Mutations in an antibody Fv modelled against glycine cleavage system protein H

The target is glycine cleavage system protein H from a Planctomycetota bacterium: MAGDPPIATPADRHYERTRHVWAHRNADSGRVRIGIDALALESLGELAYVALRATGSSVARGESVGTLEAAKMTSDIATPIAGKIVARNDVVLGDPLAVNREPYGGGWLLELEPSAWEDDAAELVTGSDVAEWAAGEAARIAAEGRLD

The starting binder is an antibody Fv: VH: EVKLHQSGAELVNPGASVKISCKAPGYSVTSQLMEWVKQRPGHGLEWIGEIIAKIDYLNYNEKFKDKATFTADTSSNTAYMQLSSLTSDDSAVYYCAKFLFLYWGQGTTVTVSS VL: DIELTQSPSSMYASLGERVTITCKASQDIGTALNWFQQKPGKSPKTLIYHTDKLEDGVPSRFSGSGSGQDYSLIISSLEFEDMGIYYCLQFREPPFTFGGGTKLELK

Structure prediction before any mutation:
């Protein structure tokens, strides 16, 4: 436990601060991918099953778009942004451990066409603010693991 | 420990329908995944399907998609499975389960009279 | 569909013996396998979840192992109360499927 490397939290993502769902906007298409950050995965452990809402659904910020199932734990996926679901990542549906292996790459969950990106993104943690937020969350997660 | 509580045994006529209930005190049955399973002597255990009612996520085993219908009621925190057009092949014990079959209900015996 | 083949389908064993029950998957299911015990008239009881994790309240004489396609349930020293039918289940992908069961009878 002591001496483990820091858990990655790239600053080029927008993070929802309590549910740990990241958003990443593609500058060319304007579409937004969402996924679970590495801090949440530290708490959840290895994923066994991913259930995702169907494409074509319009969702509000904070609305549930699926669940992540791990050993004795389930976690709701609350979208950090409003929009229309336009793609689901079939790789993670067939291999949930892809989320654990590449949480910020091939482990993305859904792609949305955003309806209110600027307003939603303003509520998320990004850029130079990420390091302090991530350190606080890592400390909280470590404390919870010790309390059993 | 989570305990799942199912409705009692049913004796029903062929062609009728039956609705089995499942409660999971301490957990939301509408926002969390619920599994349904059939057990009949000589046929082992068969997965019927799963539901997350809050997000309209439904996944039925193809064998049961015309037989079973999953619903849930938020106000009573109760999950339901309705079986329709009952035949003798539907006589079985039916289970609900949570956390990918980690916790099971006590079972509901359905007997379709001949 | 992922098929699970359990072996043996039934067996007799004496108190204190080491018992091994196997479950073979038709394709890679990673850690997505549970083991259950079922006694007559009762619902299935989870013994081992996610291949090798012991459920709370289950005696330590039970263990699970395996990876890929080959999985085992082991009872290190058989007790009288261990009589029943044992099932494996994969939950890697729908439709979720169960093994055919292994009936364990005490001599």
């Amino acid at each position: 436990m002591a001496g483990d490397p820091p858990i990655a939290t790239p600053a080029d993502r927008h993070y929802e601060r309590t549910r740990h769902v990241w958003a990443h906007r593609n500058a060319d298409s304007g579409r937004v991918r969402i996924g679970i950050d590495a801090l949440a995965l530290e708490s959840l452990g290895e994923l066994a099953y991913v259930a995702l809402r169907a494409t074509g659904s319009s969702v509000a910020r904070g609305e549930s778009v699926g669940t992540l199932e791990a050993a004795k734990m389930t976690s709701d996926i609350a979208t950090p942004i409003a929009g229309k679901i336009v793609a689901r990542n079939d790789v993670v549906l067939g291999d949930p451990l892809a989320v654990n292996r590449e949480p910020y790459g091939g482990g993305w969950l859904l792609e949305l066409e955003p309806s209110a990106w600027e307003d939603d993104a303003a509520e998320l943690v990004t850029g130079s603010d990420v390091a302090e937020w991530a350190a606080g969350e890592a400390a909280r997660i470590a404390a919870e693991g010790r309390l059993d | 420990e989570v305990k799942l509580h199912q409705s009692g045994a049913e004796l029903v006529n062929p062609g009728a329908s039956v609705k089995i209930s499942c409660k999971a005190p301490g957990y939301s049955v509408t926002s969390q995944l619920m599994e349904w399973v059939k057990q009949r002597p000589g046929h082992g255990l068969e997965w019927i399907g799963e539901i997350i009612a809050k997000i309209d996520y439904l996944n039925y085993n193809e064998k049961f998609k015309d037989k079973a219908t999953f619903t849930a009621d938020t106000s009573s925190n109760t999950a339901y499975m309705q079986l329709s057009s009952l035949t003798s092949d539907d006589s079985a014990v039916y289970y609900c389960a949570k956390f990918l079959f980690l916790y099971w209900g006590q079972g509901t015996t359905v007997t379709v009279s001949s | 569909d992922i098929e699970l083949t359990q072996s043996p389908s039934s067996m007799y064993a004496s108190l204190g013996e080491r018992v091994t029950i196997t479950c073979k998957a038709s394709q890679d299911i990673g850690t997505a396998l549970n083991w259950f015990q079922q006694k007559p008239g009762k619902s299935p009881k989870t013994l081992i979840y996610h291949t090798d994790k012991l459920e709370d309240g289950v005696p330590s004489r039970f263990s699970g192992s395996g990876s890929g396609q080959d999985y085992s349930l082991i009872i290190s020293s058989l007790e009288f109360e261990d009589m029943g039918i044992y099932y494996c289940l994969q939950f890697r992908e729908p439709p979720f499927t169960f093994g055919g069961g292994t009936k364990l009878e005490l001599k």

The site comprises target strand residues between Ala48 and Asp76, neighbouring loops that include Arg53, Ser64 and Ala70 to Met73, and the region around Gly94. Numbering is sequential along each chain and follows no antibody scheme. All structures and effects come from computational prediction, and real binding may differ. Each mutant is compared with the current lead, initially the starting Fv.

For the VH I55S mutant, predicted binding improves. In CDR-H2, Ile55 rests against target Ser64 and Gly66. Serine gives up the Gly66 contact but hydrogen-bonds to Ser64. Nearby, VH Asp56 gains a salt bridge with target Arg53, and VH Tyr57 reaches target Leu52. A small polar side chain may let the loop settle closer to this polar patch. The mutant becomes the current lead.

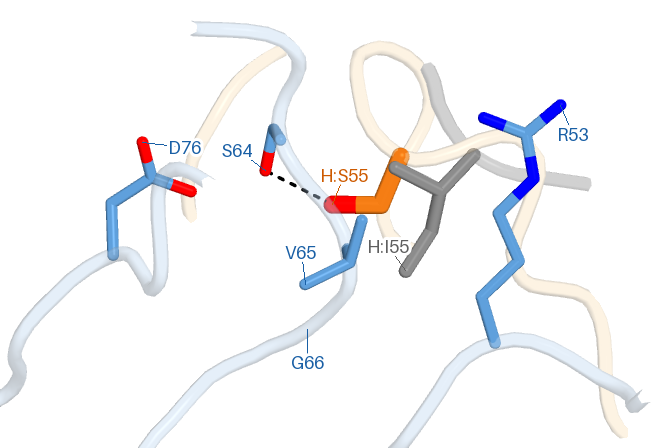
VH I55S near target Arg53, Ser64 and Gly66, with the old side chain gray, the new one orange and target residues blue. Throughout, dashed lines are the polar contacts of just the one model drawn; some don't hold up in repeat predictions, and the text doesn't count them.

Applied to the current lead, VH L33F strongly disfavors binding in the model. Leu33 of CDR-H1 lies against target Tyr49 and Glu69, and phenylalanine extends this contact to Ala51 and Thr67. However, CDR-H2 loses its hydrogen bond to target Ser64 and its packing against Arg53 and Leu52. The ring may be making room for itself at that loop's expense, and Leu33 is retained.

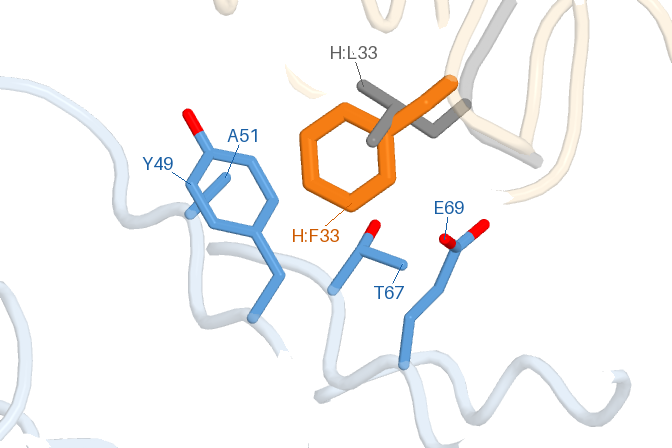
VH L33F with target Tyr49, Ala51, Thr67 and Glu69.

Were the binder to take on VL H50Y, the expected result would be a large loss of binding. His50 of CDR-L2 sits against target Ala71, whereas the tyrosine mutant cannot be placed reliably on the target. The longer side chain may not fit beside this loop, although no dependable structure shows it.

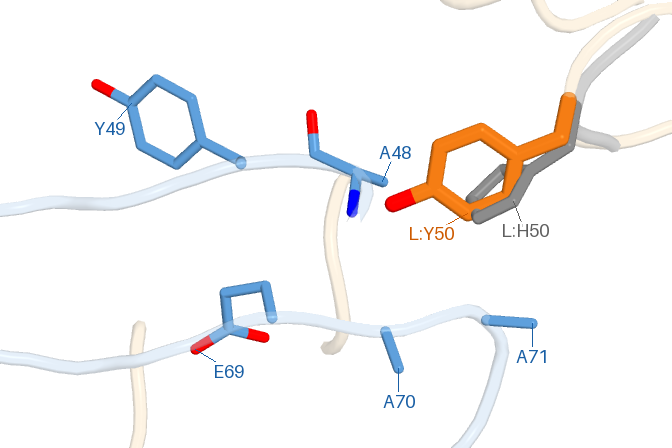
VL H50Y, superposed on the lead's pose, with target Glu69, Ala70 and Ala71.

VH E50Y appears highly detrimental to predicted binding. Glu50 of CDR-H2 contacts and hydrogen-bonds to target Tyr49, and tyrosine does both as well. Yet VH Tyr57 loses its own hydrogen bond to that residue, and VH Asp56 separates from target Arg53. The added bulk probably disturbs the rest of the loop, so preserving the local bond is not enough.

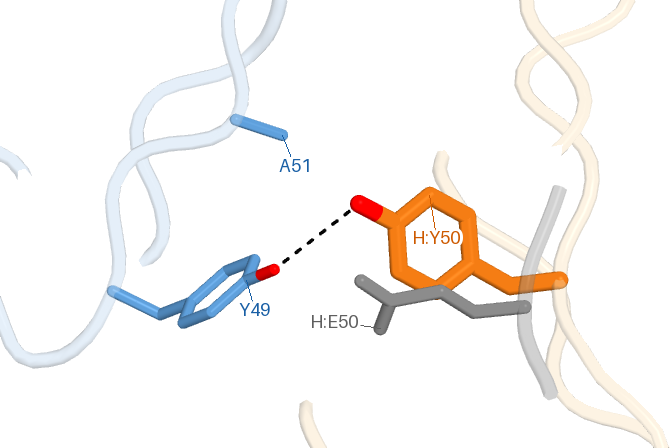
VH E50Y with target Tyr49 and Ala51.

The next mutation is VH L100T, and the computed outcome is a decline in binding. Leucine and threonine at this CDR-H3 position both touch target Tyr49 and Glu69, so the contact partners do not explain the difference. The shorter, more polar threonine may cover the tyrosine ring less effectively.

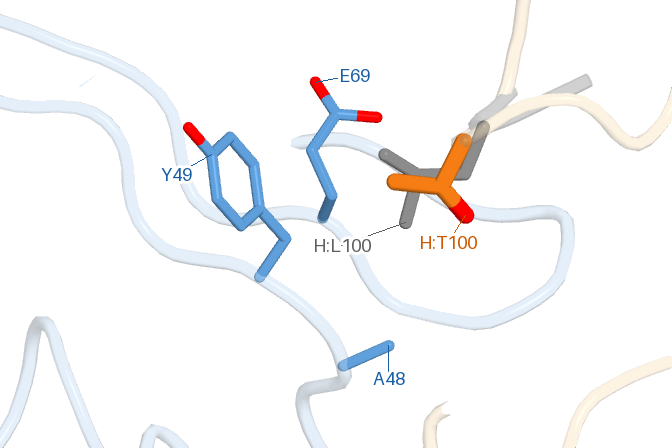
VH L100T with target Ala48, Tyr49 and Glu69.

For the VL Y49K mutant, modelled binding deteriorates sharply. This framework tyrosine lies against target Ala71 and Lys72, while lysine finds no stable partner. The Fv shifts, breaking the contacts of VH Gln32, Leu33 and Phe99 with target Thr74, Glu69 and Lys72, respectively. A likely reason is that the mutation replaces a flat supporting surface with a positive charge beside the target's own lysine.

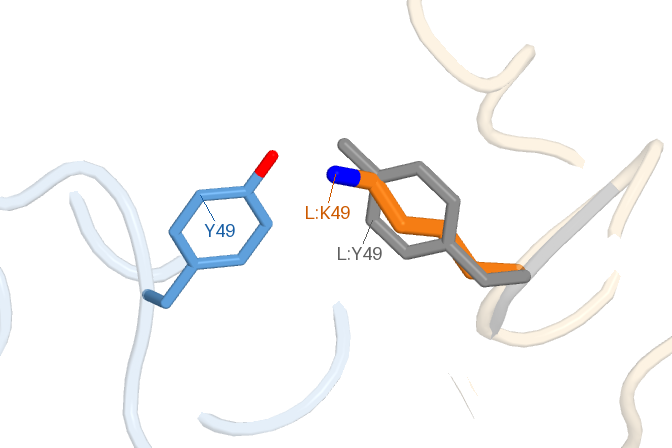
VL Y49K with target Tyr49, the earlier binder being superposed on the mutant's pose.

Introduced into the current lead, VL P94D is predicted to weigh heavily against binding. Pro94 of CDR-L3 is one of the residues surrounding target Tyr49, and with aspartate the complex has no trustworthy arrangement. Proline offers a nonpolar ring and a constrained backbone, and losing either could matter.

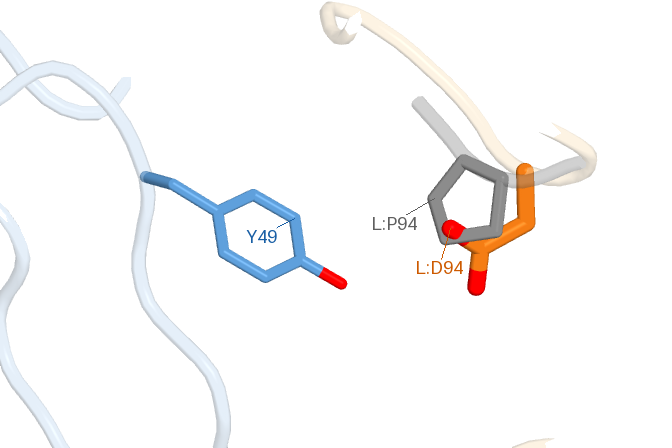
VL P94D, superposed on the lead's pose, with target Tyr49.

If the binder carried VH E50V, the predicted result would be much weaker binding. Valine cannot supply the hydrogen bond that Glu50 makes to target Tyr49, and it has no persistent contact with the target. VH Leu100 also loses touch with target Glu69. Together with the tyrosine mutant, this suggests that the position needs polar reach without the bulk of a ring.

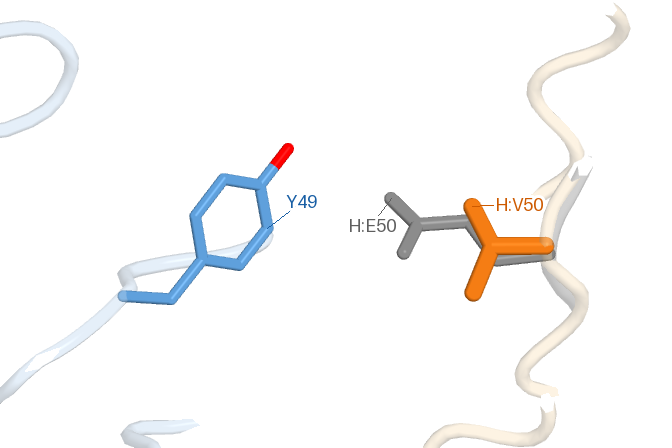
VH E50V with target Tyr49.

VL H50W appears very harmful to binding in the prediction. With tryptophan replacing the histidine that touches target Ala71, the position of the Fv becomes uncertain. As with tyrosine, a larger aromatic group may exceed the available space.

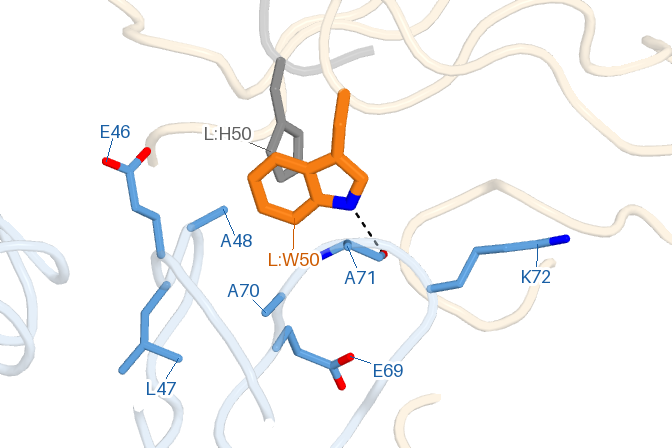
VL H50W with target Glu46 to Ala48 and Glu69 to Lys72.

Another mutant carries VL F96V, and the expected outcome is a steep decline in binding. Phe96 of CDR-L3 presses against target Tyr49, but the valine mutant yields no reliable complex. Valine is also hydrophobic, so the size or aromatic face of phenylalanine is probably what counts.

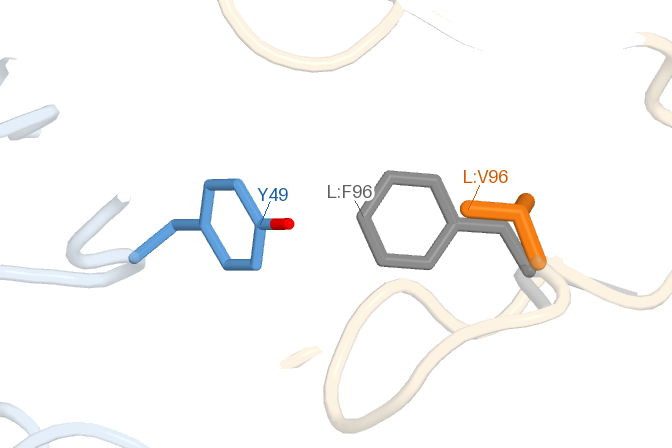
VL F96V, superposed on the lead's pose, with target Tyr49.

For the VH S55L mutant, predicted binding worsens greatly. Leucine removes the hydroxyl that bonds to target Ser64, and no well-defined binding geometry emerges. This agrees with a preference for a small polar residue here. The starting isoleucine does support a complex, however, and the contacts leave that difference between the isomers unexplained.

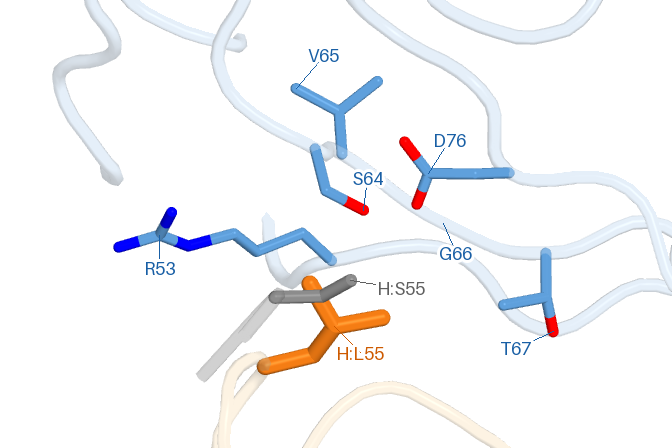
VH S55L with target Arg53, Ser64, Val65 and Gly66.

In the current lead, VL H50I strongly disfavors computed binding. Isoleucine leaves target Ala71 and only grazes Asp90 and Gly94, on another part of the surface. VH Asp56, Tyr57 and Phe99 lose interactions with target Arg53, Tyr49 and Thr74, respectively. Since an aliphatic residue fares poorly, as the larger aromatics do, histidine's compact shape and polarity may both be needed.

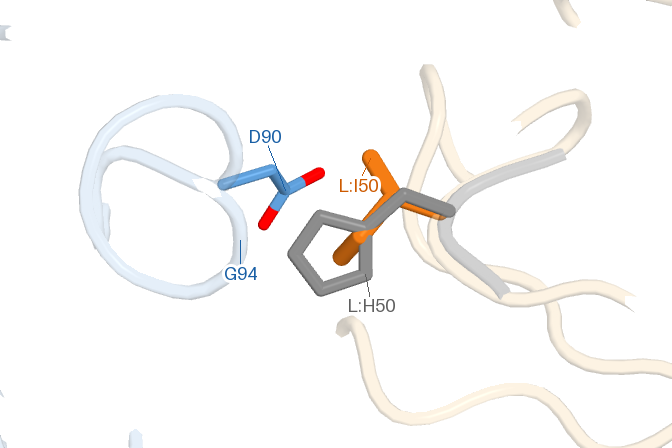
VL H50I with target Asp90 and Gly94, the earlier binder being superposed on the mutant's pose.

Were the binder to acquire VH Y103K, a major loss of binding would be expected. Tyr103 of CDR-H3 only brushes target Lys72, yet the lysine mutant has no dependable placement. So marginal a contact does not account for the effect. Repulsion from Lys72 or loss of support for CDR-H3 could contribute.

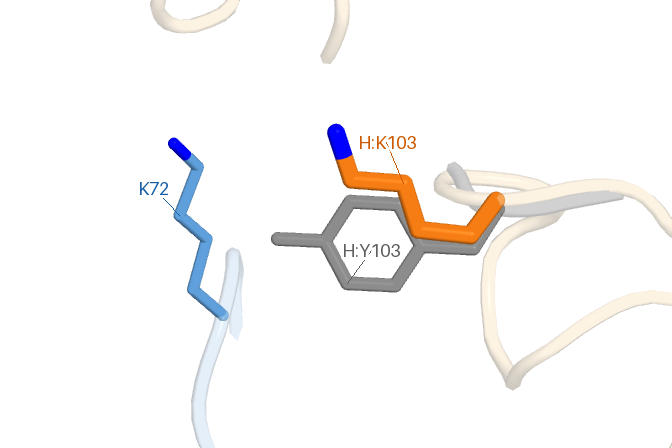
VH Y103K, superposed on the lead's pose, with target Lys72.

VH I52Y appears highly beneficial to predicted binding. In the current lead, Ile52 of CDR-H2 lies over target Gly66 and Thr67. Tyrosine keeps these contacts and adds a hydrogen bond to target Asp76, which VH Lys54 now touches too. Glycine's lack of a side chain plausibly leaves room for the ring while the hydroxyl reaches the carboxylate. The gain comes despite the loss of the VH Ser55 hydrogen bond to target Ser64, VH Asp56 packing against Arg53, and the VH Gln32 contact with Thr74. This mutant becomes the current lead.

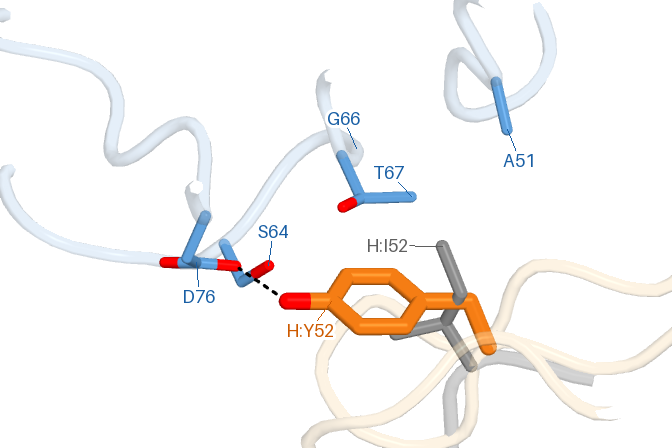
VH I52Y with target Gly66, Thr67 and Asp76.

A change is made in CDR-H3, VH F99Q, and the predicted outcome is an improvement in binding. Phe99 leans on target Lys72 and Thr74. Glutamine trades that packing for a hydrogen bond to the Lys72 backbone, suggesting that this polar loop is better matched by an amide than by a hydrophobic ring. The mutation is kept.

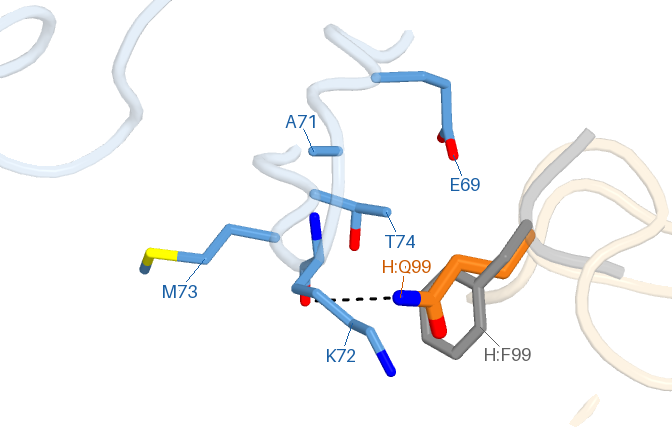
VH F99Q with target Lys72, Met73 and Thr74.

The best design overall is VH I52Y+I55S+F99Q with VL unchanged, which has a confidently modelled interface and is predicted to bind far better than the starting Fv: VH: EVKLHQSGAELVNPGASVKISCKAPGYSVTSQLMEWVKQRPGHGLEWIGEIYAKSDYLNYNEKFKDKATFTADTSSNTAYMQLSSLTSDDSAVYYCAKQLFLYWGQGTTVTVSS VL: DIELTQSPSSMYASLGERVTITCKASQDIGTALNWFQQKPGKSPKTLIYHTDKLEDGVPSRFSGSGSGQDYSLIISSLEFEDMGIYYCLQFREPPFTFGGGTKLELK

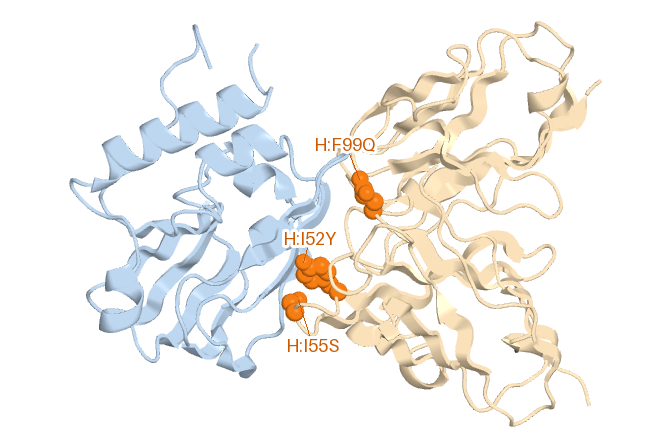
The final complex, with the target pale blue, the binder pale orange and the side chains that differ from the start as orange spheres.

The predictions favor a binder that closely surrounds target Tyr49, with nonpolar surfaces from VH Leu33, VH Leu100, VL Pro94 and VL Phe96, and hydrogen bonds from VH Glu50 and Tyr57. The target's Ala71–Lys72 loop is best met by VL Tyr49, VL His50 and an amide at VH 99. VL Glu55 and Asp56 form salt bridges with Lys72, and VL Arg92 engages target Gly94 and Asp95, although none of the three is tested by mutation.

In CDR-H2, the predictions favor tyrosine at VH 52 to reach target Asp76 and a small polar residue at VH 55. In the final model, Ser55 touches target Ser64 and Val65 and bonds to Arg53 through its backbone, while VH Lys54 and Asp56 pair with target Asp76 and Arg53, respectively. The models disfavor larger rings at VH 33, VH 50 and VL 50, aliphatic residues at VH 50, VH 55 and VL 50, and smaller side chains at VH 100 and VL 96. They also argue against aspartate at VL 94 and against lysine at VL 49 or VH 103, both close to target Lys72.